# Shaping an antibody interface against a lactoylglutathione lyase family enzyme

The site considered here mixes charged side chains, amides and exposed backbone with a few hydrophobic groups. A binder must replace the water around the polar atoms with suitable partners while fitting closely against the nonpolar ones. The target is a catechol 2,3-dioxygenase-like lactoylglutathione lyase family enzyme from Gammaproteobacteria, and the binder is an antibody Fv. All structures and outcomes here come from computation, not experiment.

Target: MISRIDHIVLTVADIEQSVQFYVKVLGMEEVTFGNGRRAVKFGNQKINFQTIGQELRNHSLEGSGDLCLITNWKLEDVIAHLESNQVNLLEGPVEKSGANGMITSIYFNDLDNNLVEVSRYIDQEQSDL

Starting Fv: VH: QVQLQESGPGLVAPSQSLSITCTVSGFSLTNNNVNWVRQPPGKGLEWLGMITYTGRTAYNSALKSRLSISKDNSKSQVFLKMNSLHTDDTARYYCARVNYGAMDYWGQGTTLTVSS VL: DIVLTQSPASLSASVGETVTITCRASGNIKYDLAWYQQKQGKSPQLLVYYASFLADGVPSRFSGSGSGTQYSLKINSLQPEDFGSYYCQHHDSKSTTFGGGTKLEIK

Backbone model:
């Protein structure tokens, strides 16, 4: 029945700052949709943003996000990019279980303390050699 | 609880070298960048340099020829070395943890006086 | 190389007043700006990062704003503990720079 996530919504303190953070730090594409709403896009998915209370039926809080994002980059290149943007790591590189097998992960917080995990499947790491 | 503490010689003669140690606790130097900043008496803040969590360094271009920053991750220590001291190097020296390019935790600072 | 110009260099105000301190960059810094408070004889303390995000424990009477080359720190309803010096700071991947500072004094 369900094939994939199309998008999620993060509740953030400042939408434009969050858009710029995800563009700068994770290389996502900024987009504008609907009545001027702002989001970031990657692959075939997007992250929408809202401020607290903007949509009454959305009860998520600032910092409630916990995302695992898959990269095609070598993980050391992601780390170098985070470092050049002065984003500290919380943990990693470390091996974890992903939805489709073992992954190597790094973790950091975004501006609202949402948890961001960036991961690469271990089989893809072997094929890069 | 995040803490940083600077220790240095206090008084040094001109032309000598400065070594200051920043000892950190409550965070790992393998995950966090550290800045060095100084403040001459009655004056503003001046950035000296940074060491990143992977060990890369950057320096204030005006001071780069005299500065060296290094660290020992296992001892939780960051080191600042400055050669060829002048009386103008008299200042309070701080180390600070960096996140998002800002310094969210600072040490208390250590005062260096350069005087003959 | 980005130069930050703070204004005013000094400011006198009374408890309960609202003040604004500005920081002008020599080029577009795209929100990469922080604000610090330094009380006499103490280390600087972070107030604001990424132009508008309050650091943990900072009272809501402080707010940061701005874009491009123009940024501001606003302090509503001044309290006795707010008097001291304020610095803006910009960073890029190779360097960090401070503004010249603003001294906020009791009128």
């Amino acid at each position: 029945m369900i094939s994939r996530i199309d998008h999620i919504v993060l509740t953030v303190a400042d939408i434009e700052q969050s858009v710029q953070f995800y563009v700068k730090v994770l290389g996502m594409e900024e987009v504008t949709f609907g009545n001027g709403r702002r989001a970031v896009k990657f692959g075939n998915q997007k992250i929408n943003f809202q401020t607290i209370g903007q949509e009454l039926r959305n009860h998520s809080l600032e910092g409630s996000g916990d995302l695992c994002l898959i990269t095609n980059w070598k993980l050391e290149d992601v780390i170098a990019h985070l470092e050049s943007n002065q984003v500290n790591l919380l943990e990693g590189p470390v091996e974890k279980s992903g939805a489709n097998g073992m992954i190597t992960s790094i973790y950091f917080n975004d501006l609202d303390n949402n948890l961001v995990e960036v991961s690469r499947y271990i089989d893809q790491e072997q094929s890069d050699l | 609880q995040v803490q940083l503490q600077e220790s240095g010689p206090g008084l040094v003669a001109p032309s000598q070298s400065l070594s200051i140690t920043c000892t950190v606790s409550g965070f790992s130097l393998t995950n966090n960048n550290v800045n060095w900043v100084r403040q001459p008496p009655g004056k503003g803040l001046e950035w000296l340099g940074m060491i990143t969590y992977t060990g890369r360094t950057a320096y204030n271009s005006a001071l780069k020829s005299r500065l060296s920053i290094s660290k020992d991750n296992s001892k939780s220590q960051v080191f600042l070395k400055m050669n060829s001291l002048h009386t103008d190097d008299t200042a309070r020296y701080y180390c600070a943890r960096v996140n998002y390019g800002a310094m969210d935790y600072w040490g208390q600072g250590t005062t260096l006086t350069v005087s003959s | 190389d980005i130069v930050l110009t703070q204004s005013p260099a000094s400011l006198s105000a009374s408890v309960g007043e609202t003040v604004t301190i500005t920081c002008r960059a020599s080029g577009n810094i795209k929100y990469d700006l922080a604000w610090y408070q330094q009380k006499q004889g103490k280390s600087p303390q972070l107030l604001v990062y990424y132009a508008s995000f309050l650091a943990d424990g900072v009272p809501s009477r402080f707010s940061g704003s701005g874009s491009g080359t123009q940024y501001s720190l606003k302090i509503n309803s001044l309290q006795p503990e707010d008097f001291g010096s304020y610095y803006c700071q910009h960073h890029d991947s190779k360097s960090t720079t401070f503004g010249g500072g603003t001294k906020l004094e009791i009128k």

Numbering is sequential along each chain. Antibody residues are marked heavy or light, and unmarked residues belong to the target. Each design is compared with its parent, the best sequence so far, and only improvements are carried forward.

## 1. Heavy G101T/light Y31D

Heavy G101 in CDR-H3 grazes Q86, while light Y31 in CDR-L1 lies against Q17 and Q20. The changes are predicted to destabilize the complex severely. No reliable binding geometry emerges. Crowding by threonine or loss of the ring could be responsible.

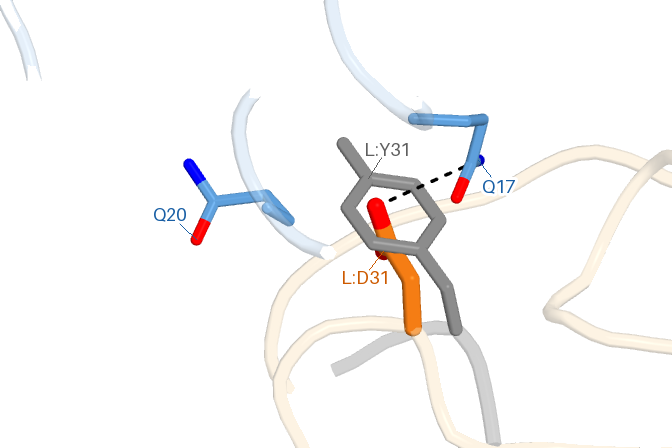
Light Y31D beside Q17 and Q20, with the old side chain gray, the new one orange and target residues blue. Here and below, any dashes link polar atoms that lie close in one sampled model; the text counts only contacts that most of the models share.

## 2. Heavy R56E

Heavy R56 in CDR-H2 forms a salt bridge with E83. Reversing its charge has a neutral predicted effect. The glutamate makes only marginal contact with E83, and small gains appear elsewhere, so the bridge seems dispensable.

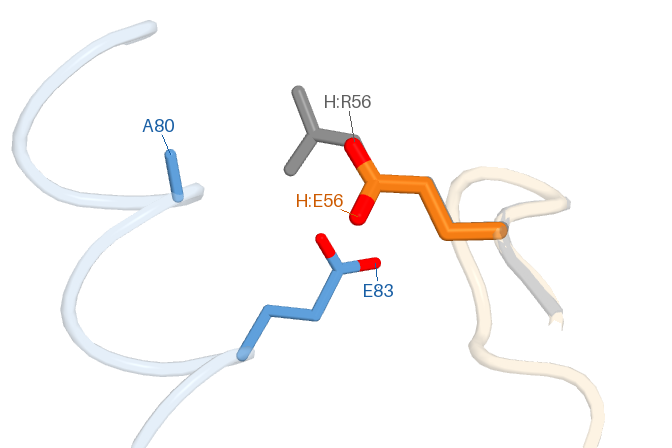
Heavy R56E near A80 and E83.

## 3. Light Y49R

Framework residue light Y49 rests on L111 and hydrogen-bonds to its backbone. Expected affinity is essentially unchanged. Arginine preserves both contacts, plausibly because it too combines a nonpolar stretch with a hydrogen-bond donor.

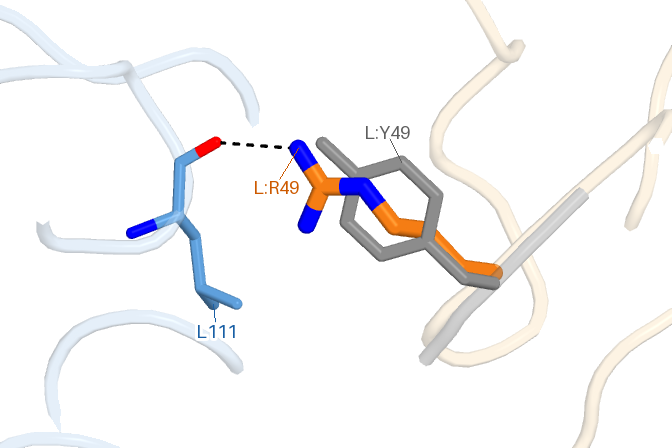
Light Y49R next to L111.

## 4. Heavy Y53R/light S52K

Heavy Y53 in CDR-H2 contacts E83 and L89 and hydrogen-bonds to the backbone of E83 and V87. Light S52 in CDR-L2 hydrogen-bonds to D14. This pair is predicted to diminish binding sharply, and the Fv cannot be placed with confidence. Positive charge near acidic residues apparently cannot replace the original fit, although neither change can be blamed individually.

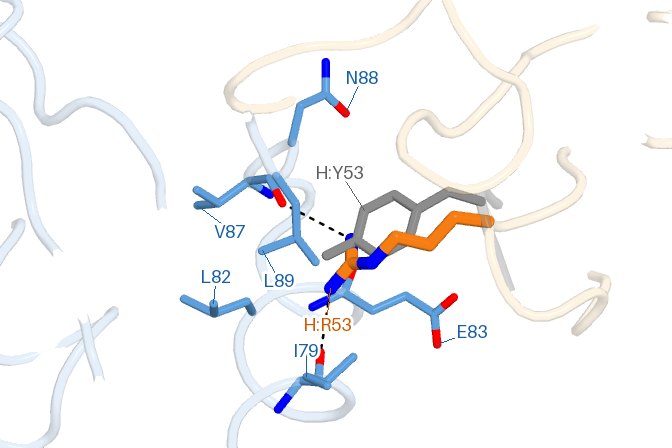
Heavy Y53R among I79, L82, E83, V87, N88 and L89.

## 5. Heavy N99D

Heavy N99 in CDR-H3 touches N88 and hydrogen-bonds to it. Predicted stability stays about level. Aspartate keeps a hydrogen bond, as suits an acceptor facing an amide, while a few light-chain contacts lapse.

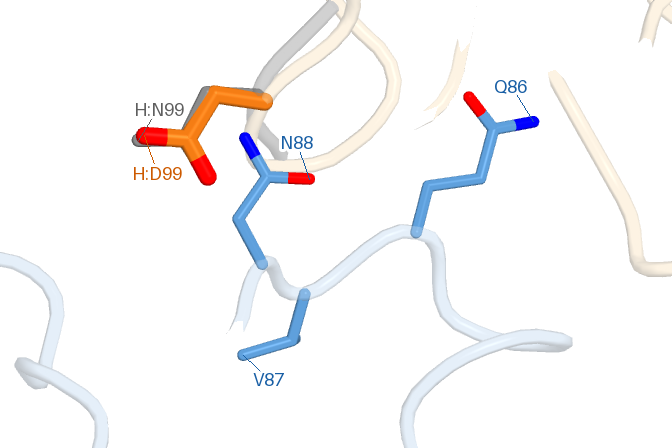
Heavy N99D beside Q86, V87 and N88.

## 6. Light F53L/S93D

Light F53 in CDR-L2 spans A13, D14, Q17 and L111, and light S93 in CDR-L3 meets S84. The changes are expected to enhance affinity, and this design becomes the parent. Leucine retains only L111, aspartate skims S84, and light Y50 settles against Q17. Leucine may suit its aliphatic partner, but the contacts do not explain the gain or assign it to either change.

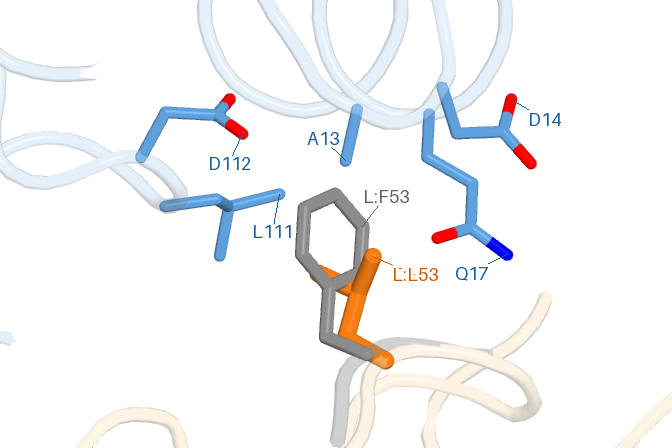
Light F53L with A13, D14, Q17, L111 and D112.

## 7. Heavy N31V/N32D

In CDR-H1, heavy N31 lies against L89 and shares a backbone hydrogen bond with it, while heavy N32 hydrogen-bonds to N88. The predicted effect is negative. Both replacements keep these contacts, but heavy Y53 loses its bond to the E83 backbone. Burying a new charge may be costly, though valine could also contribute.

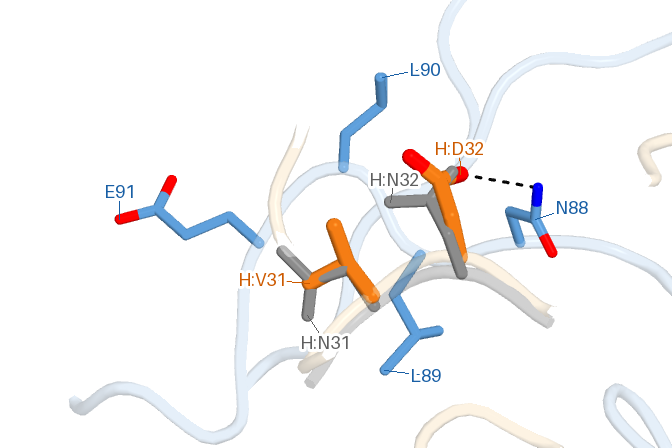
Heavy N31V/N32D alongside N88, L89, L90 and E91.

## 8. Heavy N31M/Y53K

Both original residues touch L89, with heavy Y53 also bonding to the backbone of E83 and V87. Replacing them is expected to reduce affinity greatly, leaving no dependable model of the complex. The resemblance to design 4 points toward loss of the tyrosine, without excluding a role for methionine.

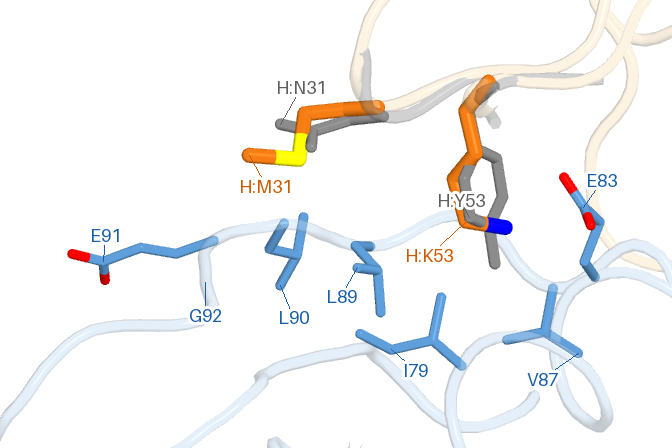
Heavy N31M/Y53K near I79, E83, V87 and L89 through G92.

## 9. Light H91F

Light H91 in CDR-L3 sits against Q86, without a hydrogen bond in the current parent. The change is predicted to boost binding and is carried forward. Phenylalanine keeps the contact, and the light D92 backbone regains a hydrogen bond to Q86. A nonpolar ring may cover the glutamine without burying unpartnered ring nitrogens.

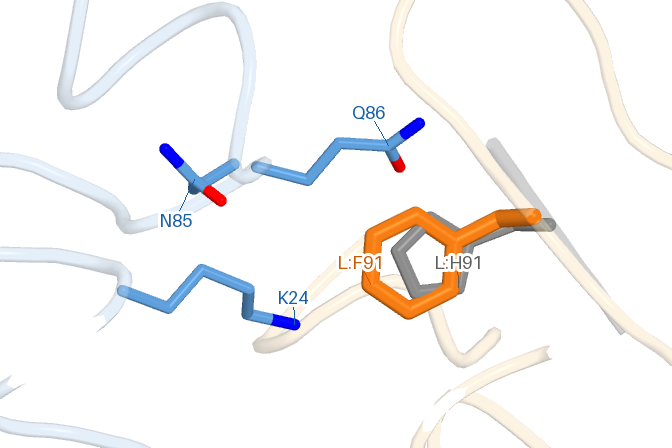
Light H91F beside K24, N85 and Q86.

## 10. Heavy Y53E

Heavy Y53 packs against E83 and L89 and hydrogen-bonds to the V87 backbone. Glutamate is predicted to destabilize the complex. It gives up those contacts and brings negative charge close to E83. Since designs with either charge here fare worse, the tyrosine's shape and bonding probably matter beyond simple electrostatics.

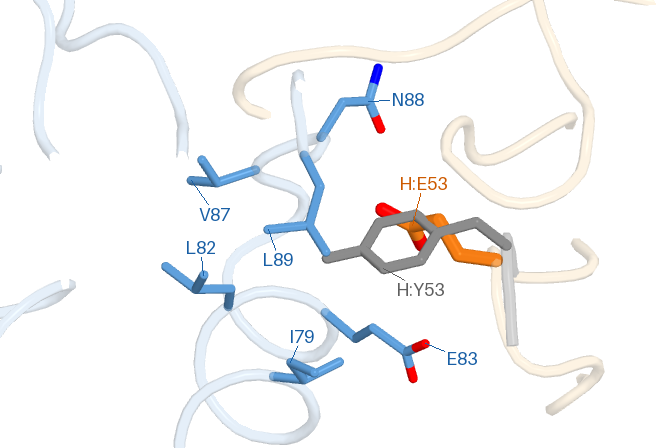
Heavy Y53E among I79, L82, E83, V87, N88 and L89.

## 11. Light D32Q/S52T

Light D32 in CDR-L1 forms a salt bridge with K24, and light S52 hydrogen-bonds to D14 and Q17. The predicted effect is negligible. Glutamine hydrogen-bonds to K24 and threonine to D14, suggesting that neutral polar partners suffice.

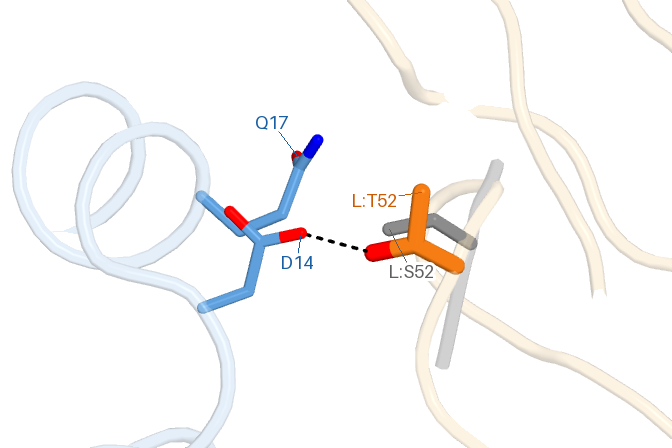
Light S52T next to D14 and Q17.

## 12. Light Y50W

Light Y50 in CDR-L2 contacts Q17, F21 and L111 and hydrogen-bonds to K24, while its backbone bonds to Q17. Predicted binding is much the same with tryptophan. The larger ring also reaches Q20 but forfeits the K24 bond, perhaps an even trade.

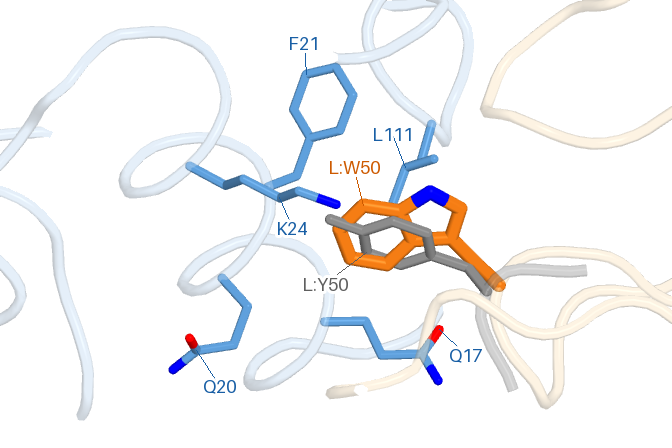
Light Y50W with Q17, Q20, F21, K24 and L111.

## 13. Heavy T52G

Heavy T52 in CDR-H2 touches E83 and hydrogen-bonds to it. Removing the side chain is predicted to stabilize the complex, making this design the parent. Glycine scarcely meets E83, but heavy Y53 gains contact with I79 and a bond from its own backbone to E83, and heavy N33 bonds to the E83 backbone. Extra room or flexibility probably lets the loop seat better, outweighing losses that include the heavy R56 salt bridge.

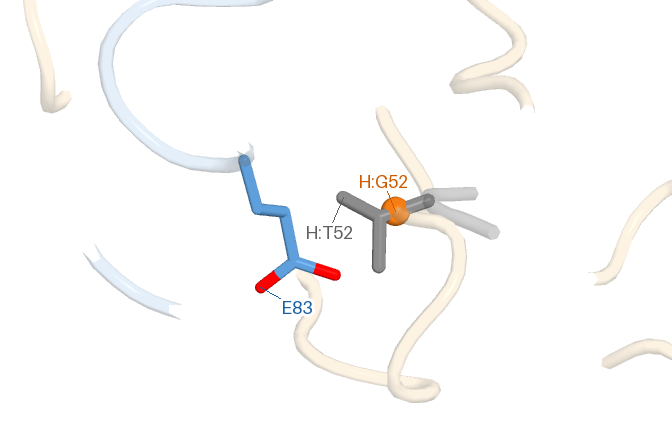
Heavy T52G beside E83.

## 14. Heavy G101H

Heavy G101 only brushes Q86. Histidine is expected to reduce affinity substantially. It touches N85 and bonds to its backbone, but heavy Y100 loses contact with V87, heavy N99 shifts its bond to the N88 backbone, and light Y50 releases K24. The added bulk seems to disturb CDR-H3 and its neighbors.

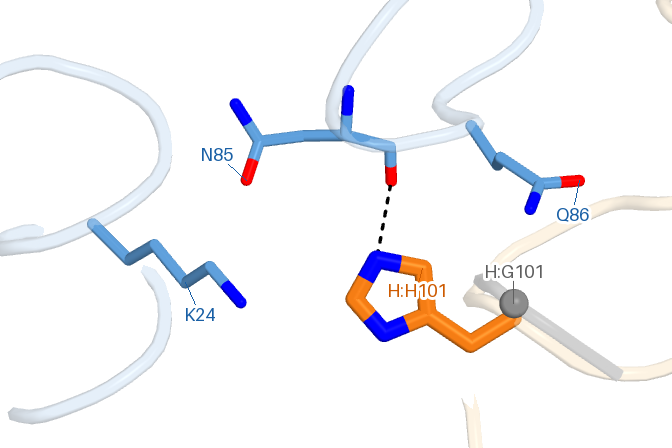
Heavy G101H near K24, N85 and Q86.

## 15. Heavy N32D/G101N

Heavy N32 touches and hydrogen-bonds to N88, while heavy G101 lies at the edge of Q86. Together the changes are predicted to diminish binding. Aspartate keeps its contacts, and asparagine grazes K24, N85 and Q86. The contacts lost match those in design 14, implicating the glycine replacement, although heavy N32D also featured in unfavorable design 7.

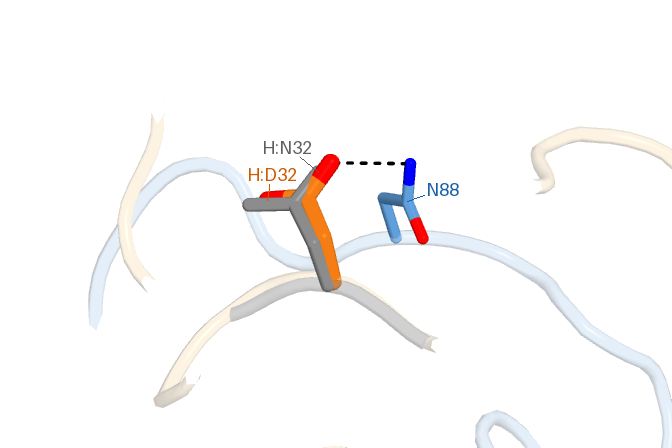
Heavy N32D facing N88.

## 16. Heavy N33G

Heavy N33 in CDR-H1 hydrogen-bonds to the E83 backbone. Expected affinity hardly moves. Glycine loses that bond and only skirts N88, so this contact is unlikely to account alone for the gain in design 13.

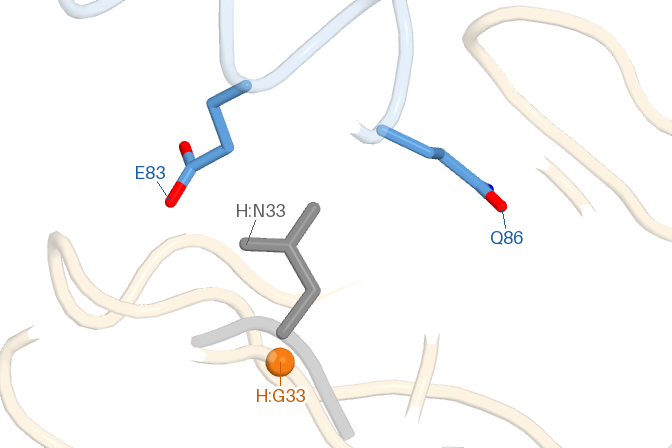
Heavy N33G near E83 and Q86.

## What the target asks of a binder

The best sequence is design 13, which combines heavy T52G with light F53L/H91F/S93D. Its interface is modelled with confidence, and it is predicted to bind far better than the starting Fv.

Final Fv: VH: QVQLQESGPGLVAPSQSLSITCTVSGFSLTNNNVNWVRQPPGKGLEWLGMIGYTGRTAYNSALKSRLSISKDNSKSQVFLKMNSLHTDDTARYYCARVNYGAMDYWGQGTTLTVSS VL: DIVLTQSPASLSASVGETVTITCRASGNIKYDLAWYQQKQGKSPQLLVYYASLLADGVPSRFSGSGSGTQYSLKINSLQPEDFGSYYCQHFDDKSTTFGGGTKLEIK

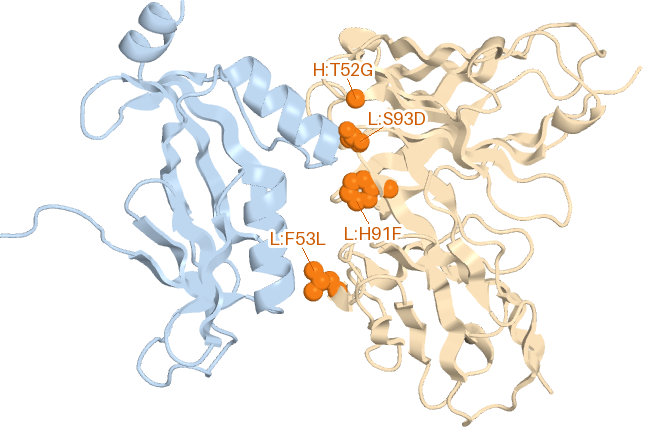
The final complex, with the target pale blue, the binder pale orange and side chains that differ from the start as orange spheres.

The modelled interface centers on E83 and the Q86 to L89 stretch. The predictions favor tyrosine at heavy 53, packing against I79, E83 and L89, with glycine before it at heavy 52. Heavy T54 hydrogen-bonds to E83, the amides of heavy N32 and N99 pair with N88, and heavy N31 and V98 add backbone bonds. Heavy Y100 lies against F21, V87, D110 and L111, though neither it nor heavy T54 or V98 is varied here.

On the light chain, the predictions favor a nonpolar ring at position 91 against Q86, and leucine at 53 against L111 when paired with aspartate at 93. Either tyrosine or tryptophan serves at light 50, and K24 appears to accept a charged or neutral polar partner at light 32.

They disfavor charge at heavy 53 and added bulk at heavy 101 and, less certainly, aspartate at heavy 32 or light 31. Overall, they reward close fit and well-placed backbone more than salt bridges.